# Side-chain replacements in a minibinder against a DUF1922 protein

The target was a DUF1922 domain-containing protein from Methanomicrobiales. Its binding site spanned a region of strands and loops near the N-terminus and an adjoining helical surface, both mixing hydrophobic and charged side chains.

Target sequence: MFHVLRCPGCSTFTYVDRFERWKLCHVCGEVINAKRAPVYLDVRDYRDAEDVVVQLEEFLHAAGRDDLSREELETLRREYTQWLRLQNGDDSSL

Starting binder sequence: PEERVERNLARYREVQRELGDPNPPENLRRYERFLRRIYLGEPPEEPPAFSAALRRMIAAVLFGIQ

In silico complex, binder last:
Amino acid sequence: MFHVLRCPGCSTFTYVDRFERWKLCHVCGEVINAKRAPVYLDVRDYRDAEDVVVQLEEFLHAAGRDDLSREELETLRREYTQWLRLQNGDDSSL
Amino acid sequence: PEERVERNLARYREVQRELGDPNPPENLRRYERFLRRIYLGEPPEEPPAFSAALRRMIAAVLFGIQ
Repeated sequence: MFHVLRCPGCSTFTYVDRFERWKLCHVCGEVINAKRAPVYLDVRDYRDAEDVVVQLEEFLHAAGRDDLSREELETLRREYTQWLRLQNGDDSSL
Repeated sequence: PEERVERNLARYREVQRELGDPNPPENLRRYERFLRRIYLGEPPEEPPAFSAALRRMIAAVLFGIQ
């Protein structure tokens, strides 16, 4: 389980796994408290966590925006969860 | 850009020592790959499983495309 976060100092996106206690912001150098930072998105795989960070930074920068709206973020969270279920299949046979 | 990667890695090790609460070693390796992707444009070693679908979902959310 990985958590996509925003740095409280500079708002850049980063991610942590559930075992990390702190994360060094690669932009401003703030030591982010992994337990207290609001979770932007939960993802299952580090490759997806990196992709979300990279793609959100690219899209927001290209769009001239600072953040997703609350509704957009809720939609992103829901779409990812649904996509995961479709890709992994529900192994309800057990 | 290479200097930024190295500076961040050096700072990471310094913070780990100062706090006395080390992250697992695997996290430093992933942090380095992340920095290299961000600052040097290196492709991921393994292709992301959902990269294309994720791109479409992000584009739909950001540009209001249903």

The binder had 66 residues and three helices. Helix 1 lay against target W22 and L24, helix 2 reached from the strands to target E50 and D51, and helix 3 followed the helical surface between target W83 and F59. All structures and outcomes came from computational prediction, and none was confirmed by experiment. Each mutant was compared with the baseline, the best design up to that point, and replacements always refer to the binder.

## Helix 3 and the tyrosines facing the strands

Y31F+L62F was predicted to be neutral and was not kept. Without its hydroxyl, binder residue 31 lost a hydrogen bond to the backbone of target L24, although the ring stayed there and also met H26. In helix 3, F62 exchanged target L60 for R65. Gains and losses may have offset each other.

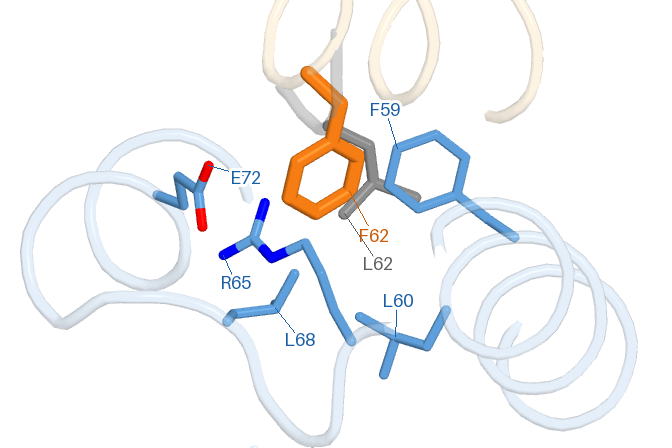
L62F beside target F59, L60, R65 and L68, with the old side chain in gray, the new one in orange and target residues in blue. Here and below, any dashes link polar atoms that lie close in one sampled model; the text goes by what most predictions agree on, which may be fewer bonds.

With Y12R+P24W, the modelled interface deteriorated severely. Binder Y12 in helix 1 had rested against target W22 and L24, whereas P24 in helix 2 had only grazed target F19. The mutant could not be placed reliably, so contacts could not show whether the new charge or the added bulk was responsible.

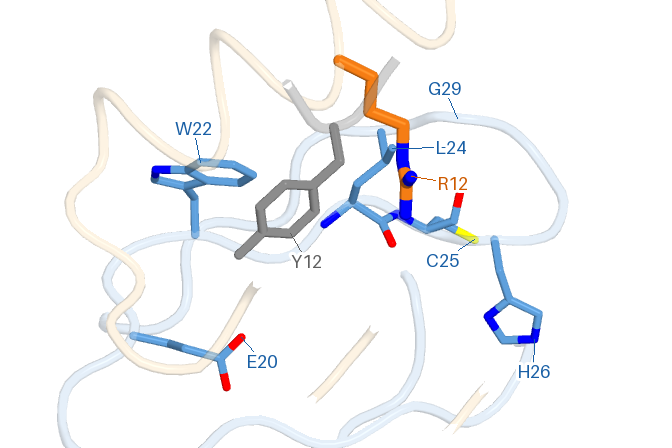
Y12R, superimposed on the baseline pose, near target E20, W22, L24 and H26.

F50W, at the start of helix 3, was predicted to be harmless, and the baseline stood. The indole kept target D48, Y80 and W83 as neighbors and traded L84 and Q87 for V52, suggesting that either aromatic ring suited this patch.

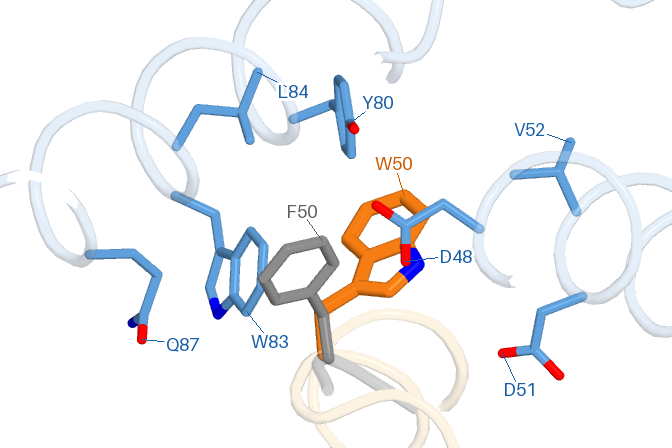
F50W among target D48, V52, Y80 and W83.

R55M+M57R, also in helix 3, left the modelled interface about the same and was set aside. Binder M55 still touched target Q55, though without the earlier backbone hydrogen bond. Binder R57 gave up target W83 but formed a salt bridge with E79, possibly an even exchange.

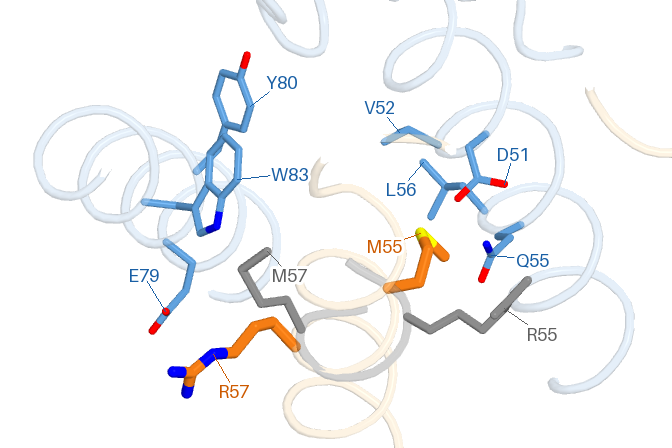
R55M+M57R with target Q55, E79 and W83.

The I58L mutant was predicted to bind better and became the baseline. Like isoleucine, leucine at this helix 3 position touched target Q55, L56 and F59, while the binder's preceding loop gained contacts with target D48 and W83. Moving the branch away from the backbone generally suits a helix and may have helped this one settle.

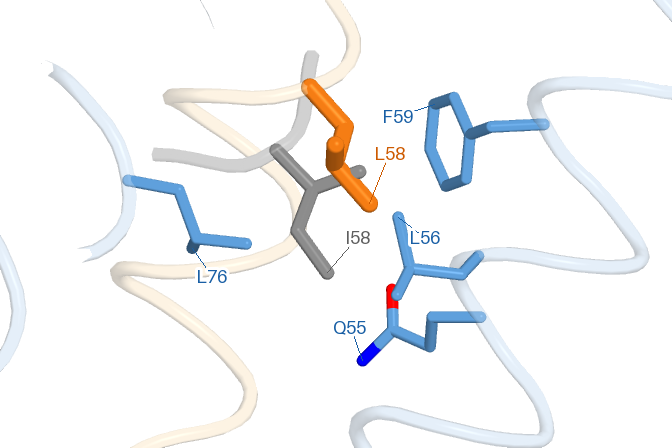
I58L against target Q55, L56 and F59.

## The strand face and the surface around target F59

R30A+Y31R, in helix 2, was computed to be strongly unfavorable. Alanine stayed near target F2 and Y46 but could not preserve the salt bridge to D17. Binder R31 found no stable partner, forfeiting the tyrosine's contacts with target K23 and L24. Either loss could have contributed.

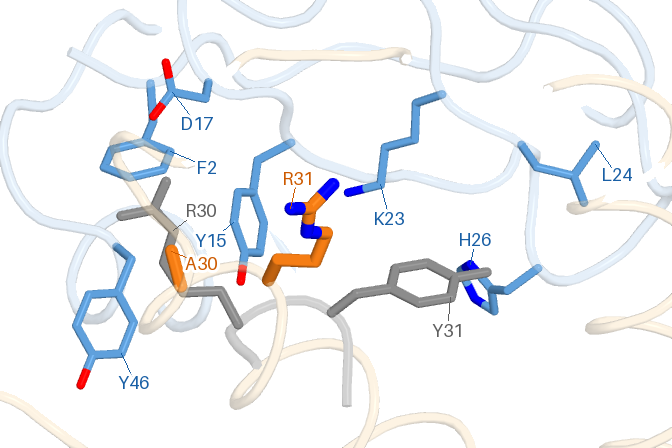
R30A+Y31R with target F2, D17, K23, L24 and Y46.

V15L, in helix 1, was computed to be favorable and joined I58L in the baseline. Valine had touched target W22 and V31, and the longer leucine reached L24 as well, probably filling this hydrophobic patch more completely.

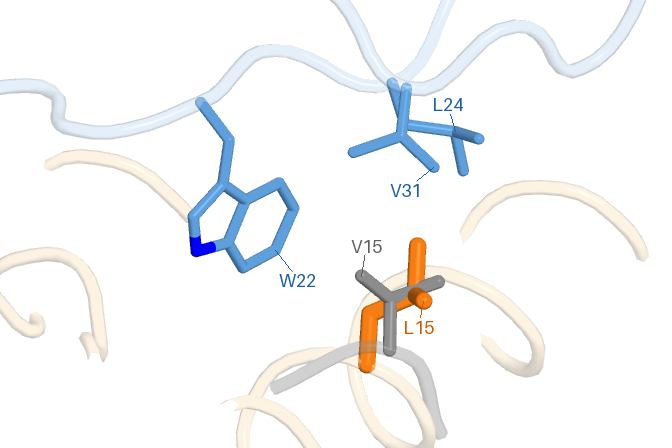
V15L beside target W22, L24 and V31.

The L58F mutant was predicted to bind worse. The ring met the same target residues as leucine, Q55, L56 and F59, but may have fitted less comfortably among them. Contacts also changed at a distance, where binder D21 lost its salt bridge to target R21.

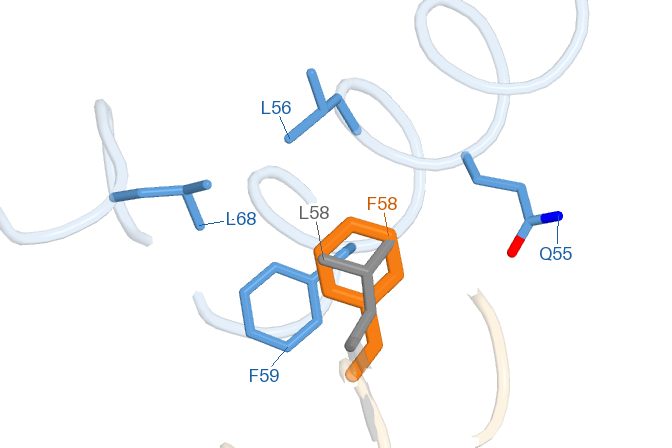
L58F with target Q55, L56, F59 and L68.

N8Q+R55M was predicted to be highly deleterious. In helix 1, glutamine retained the hydrogen bond to the backbone of target H26 but no longer nestled against that residue. Binder R55, which in this baseline lay against target F59, gave way to a methionine that touched Q55 instead. The two effects could not be separated.

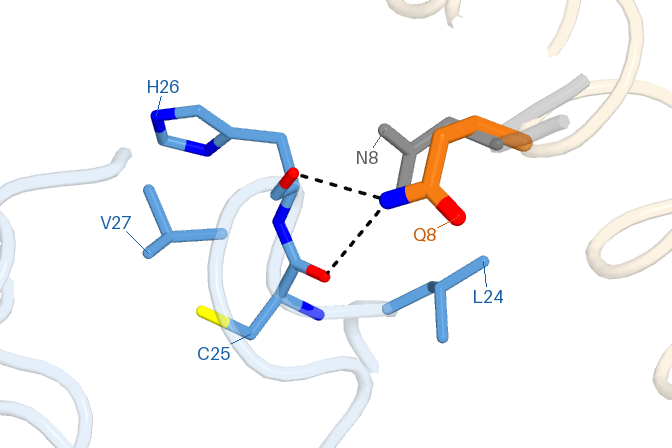
N8Q near target L24, C25, H26 and V27.

L15F made the modelled interface deteriorate sharply. Phenylalanine still touched target W22, L24 and V31, so the contacts did not explain the decline. Taken with valine and leucine, the result suggested a patch best matched by a medium-sized aliphatic side chain.

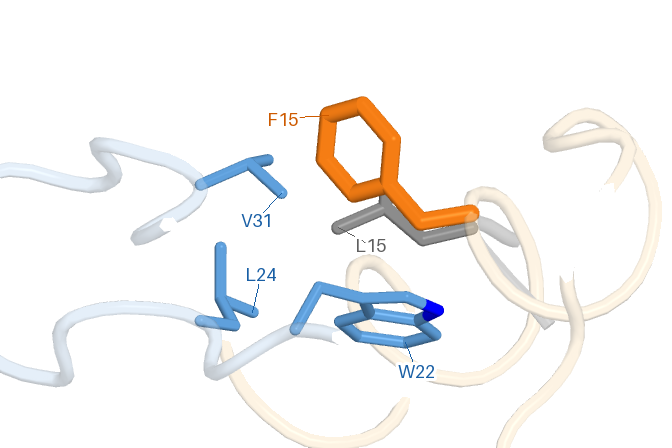
L15F against target W22, L24 and V31.

L54F, in helix 3, was predicted to be harmful. The ring kept target V52 and Q55 and extended to L41, L56 and L76, while binder D21 lost its hold on target R21 and W22. The extra bulk may have altered the seating of the whole binder, outweighing the broader local contact.

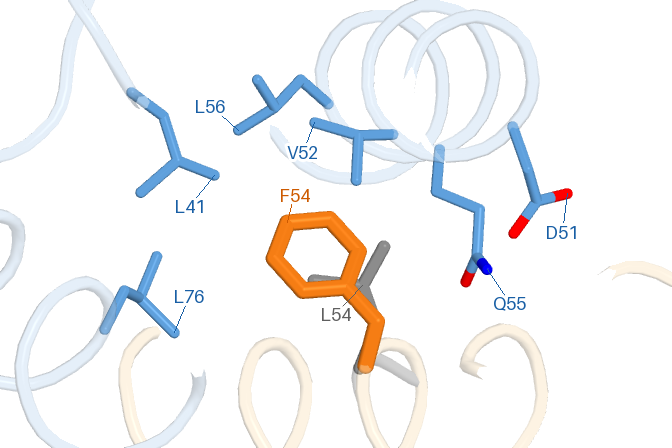
L54F among target L41, V52, Q55, L56 and L76.

With F63V, near the end of helix 3, the design was predicted to bind far worse. Phenylalanine had covered target F59, A62 and A63, whereas valine made no lasting contact, presumably being too short. The neighboring binder L62 also lost target L60 and R65.

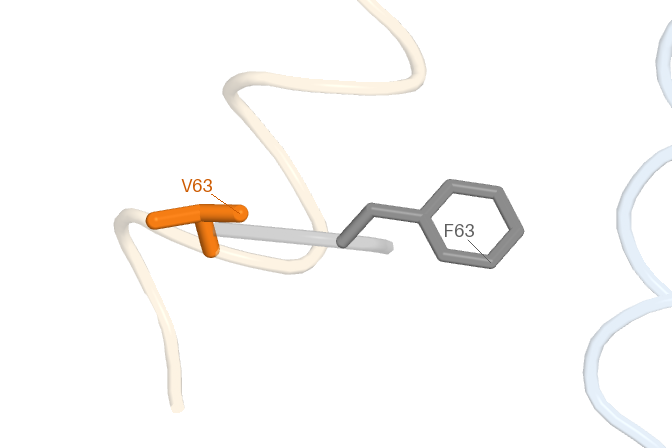
F63V, with the baseline binder superimposed on the mutant's pose.

## Helix 2, the loop before it and the flanking helices

R30F was computed to be unfavorable. The ring remained against target Y46 but lost F2 and the salt bridge to D17. As with the earlier alanine, the loss of a positive charge beside this aspartate was a plausible cause.

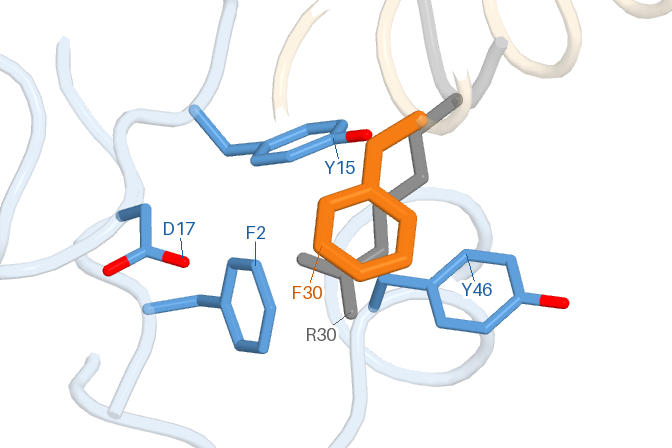
R30F with target F2, D17 and Y46.

With E3A+N23H, the modelled interface improved, and both replacements entered the baseline. Binder position 3, in helix 1, had no consistent target contact before or after. In the loop, N23 had hydrogen-bonded to the backbone of target R21 and W22, whereas histidine leaned on target F19. Binder Y12 gained hydrogen bonds to target E20 and K23, and binder D21 lost its salt bridge. A rearranged loop may explain the gain, but neither replacement was tested alone.

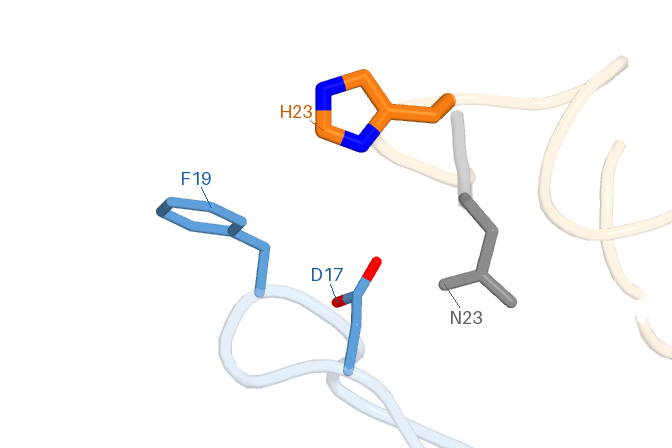
N23H near target D17 and F19, with the preceding binder superimposed on the mutant's pose.

R37P was predicted to be very harmful. Arginine had formed salt bridges with target E50 and D51 and touched V54. Proline kept none of these contacts, and the binder shifted on the target. Besides removing the charge, it probably distorted helix 2, since proline cannot donate a backbone hydrogen bond.

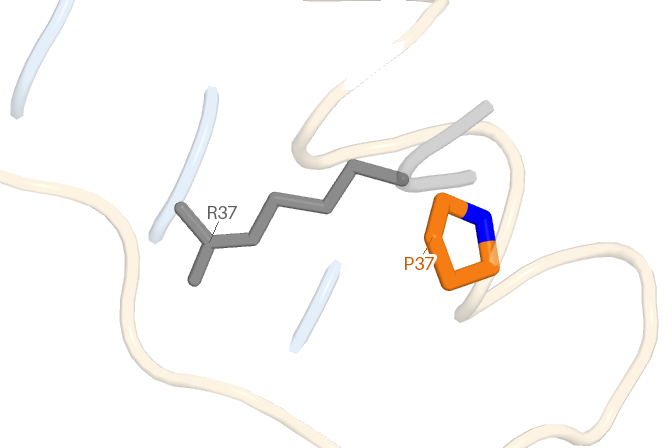
R37P, with the baseline binder overlaid on the mutant's pose.

F34I, in the middle of helix 2, was computed to be highly unfavorable. Phenylalanine had spanned target H26 and V53, while isoleucine touched H26 and Y15 and no longer reached V53. The flat ring seemed better shaped to bridge the target's loop and helix.

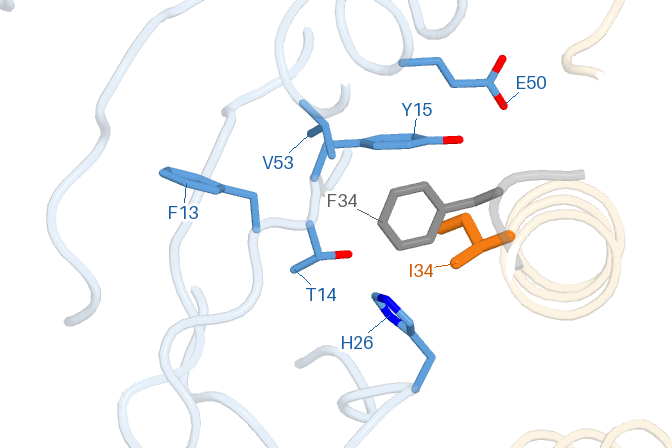
F34I among target Y15, H26, E50 and V53.

The R55L mutant was predicted to bind much worse. Leucine touched target Q55 rather than F59, and binder L58 lost target L56, as it had in N8Q+R55M. Arginine may have mattered chiefly once its long chain lay against target F59. That would fit the neutral R55M+M57R, made before this contact appeared, although R57 could also have compensated there.

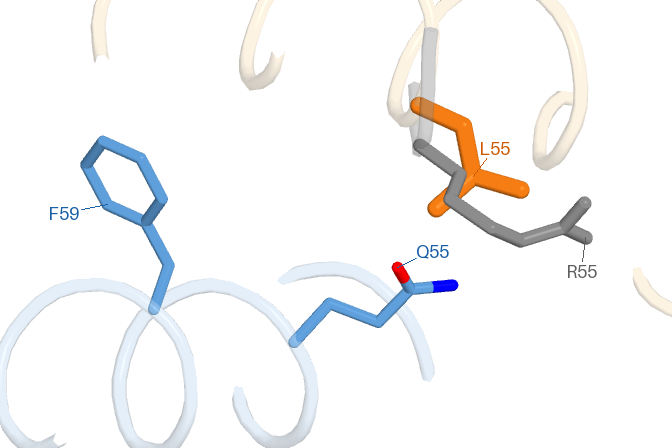
R55L beside target Q55 and F59.

## The interface as a whole

The best design carried E3A+V15L+N23H+I58L and was predicted to bind far better than the starting binder, with a confidently modelled interface.

Final binder sequence: PEARVERNLARYRELQRELGDPHPPENLRRYERFLRRIYLGEPPEEPPAFSAALRRMLAAVLFGIQ

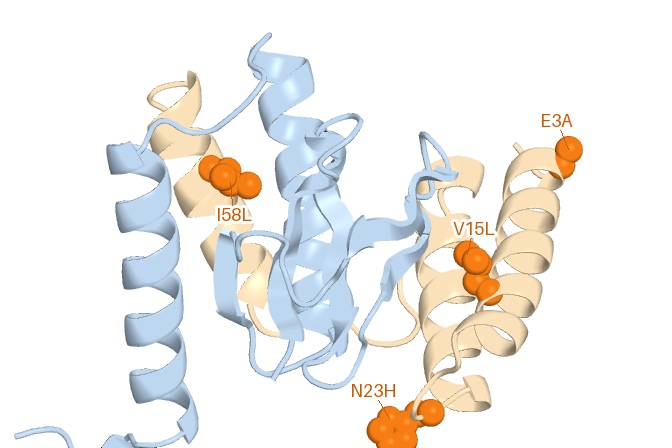
The final complex, with the target in pale blue, the binder in pale orange and the side chains that differ from the start as orange spheres.

The predictions favored hydrophobic side chains of closely matched size. Leucine suited binder position 15, against target W22, L24 and V31, and binder positions 54 and 58, along the target helix from V52 to F59. Phenylalanine was preferred at binder position 34, between target H26 and V53, and at position 63, over target F59, A62 and A63. Binder position 50 accepted phenylalanine or tryptophan.

Arginine was favored at binder positions 30 and 37, opposite target D17 and the E50 and D51 pair respectively, and at position 55 when it lay against target F59. Support for binder A3, N8, Y12, H23 and an aromatic residue at 31 was less direct, resting on paired replacements. The predictions argued against enlarging the leucines at 15, 54 and 58 to phenylalanine, exchanging the rings at 34 and 63 for smaller branched side chains, removing the charges that faced the target's acidic residues, and placing proline at position 37 within helix 2.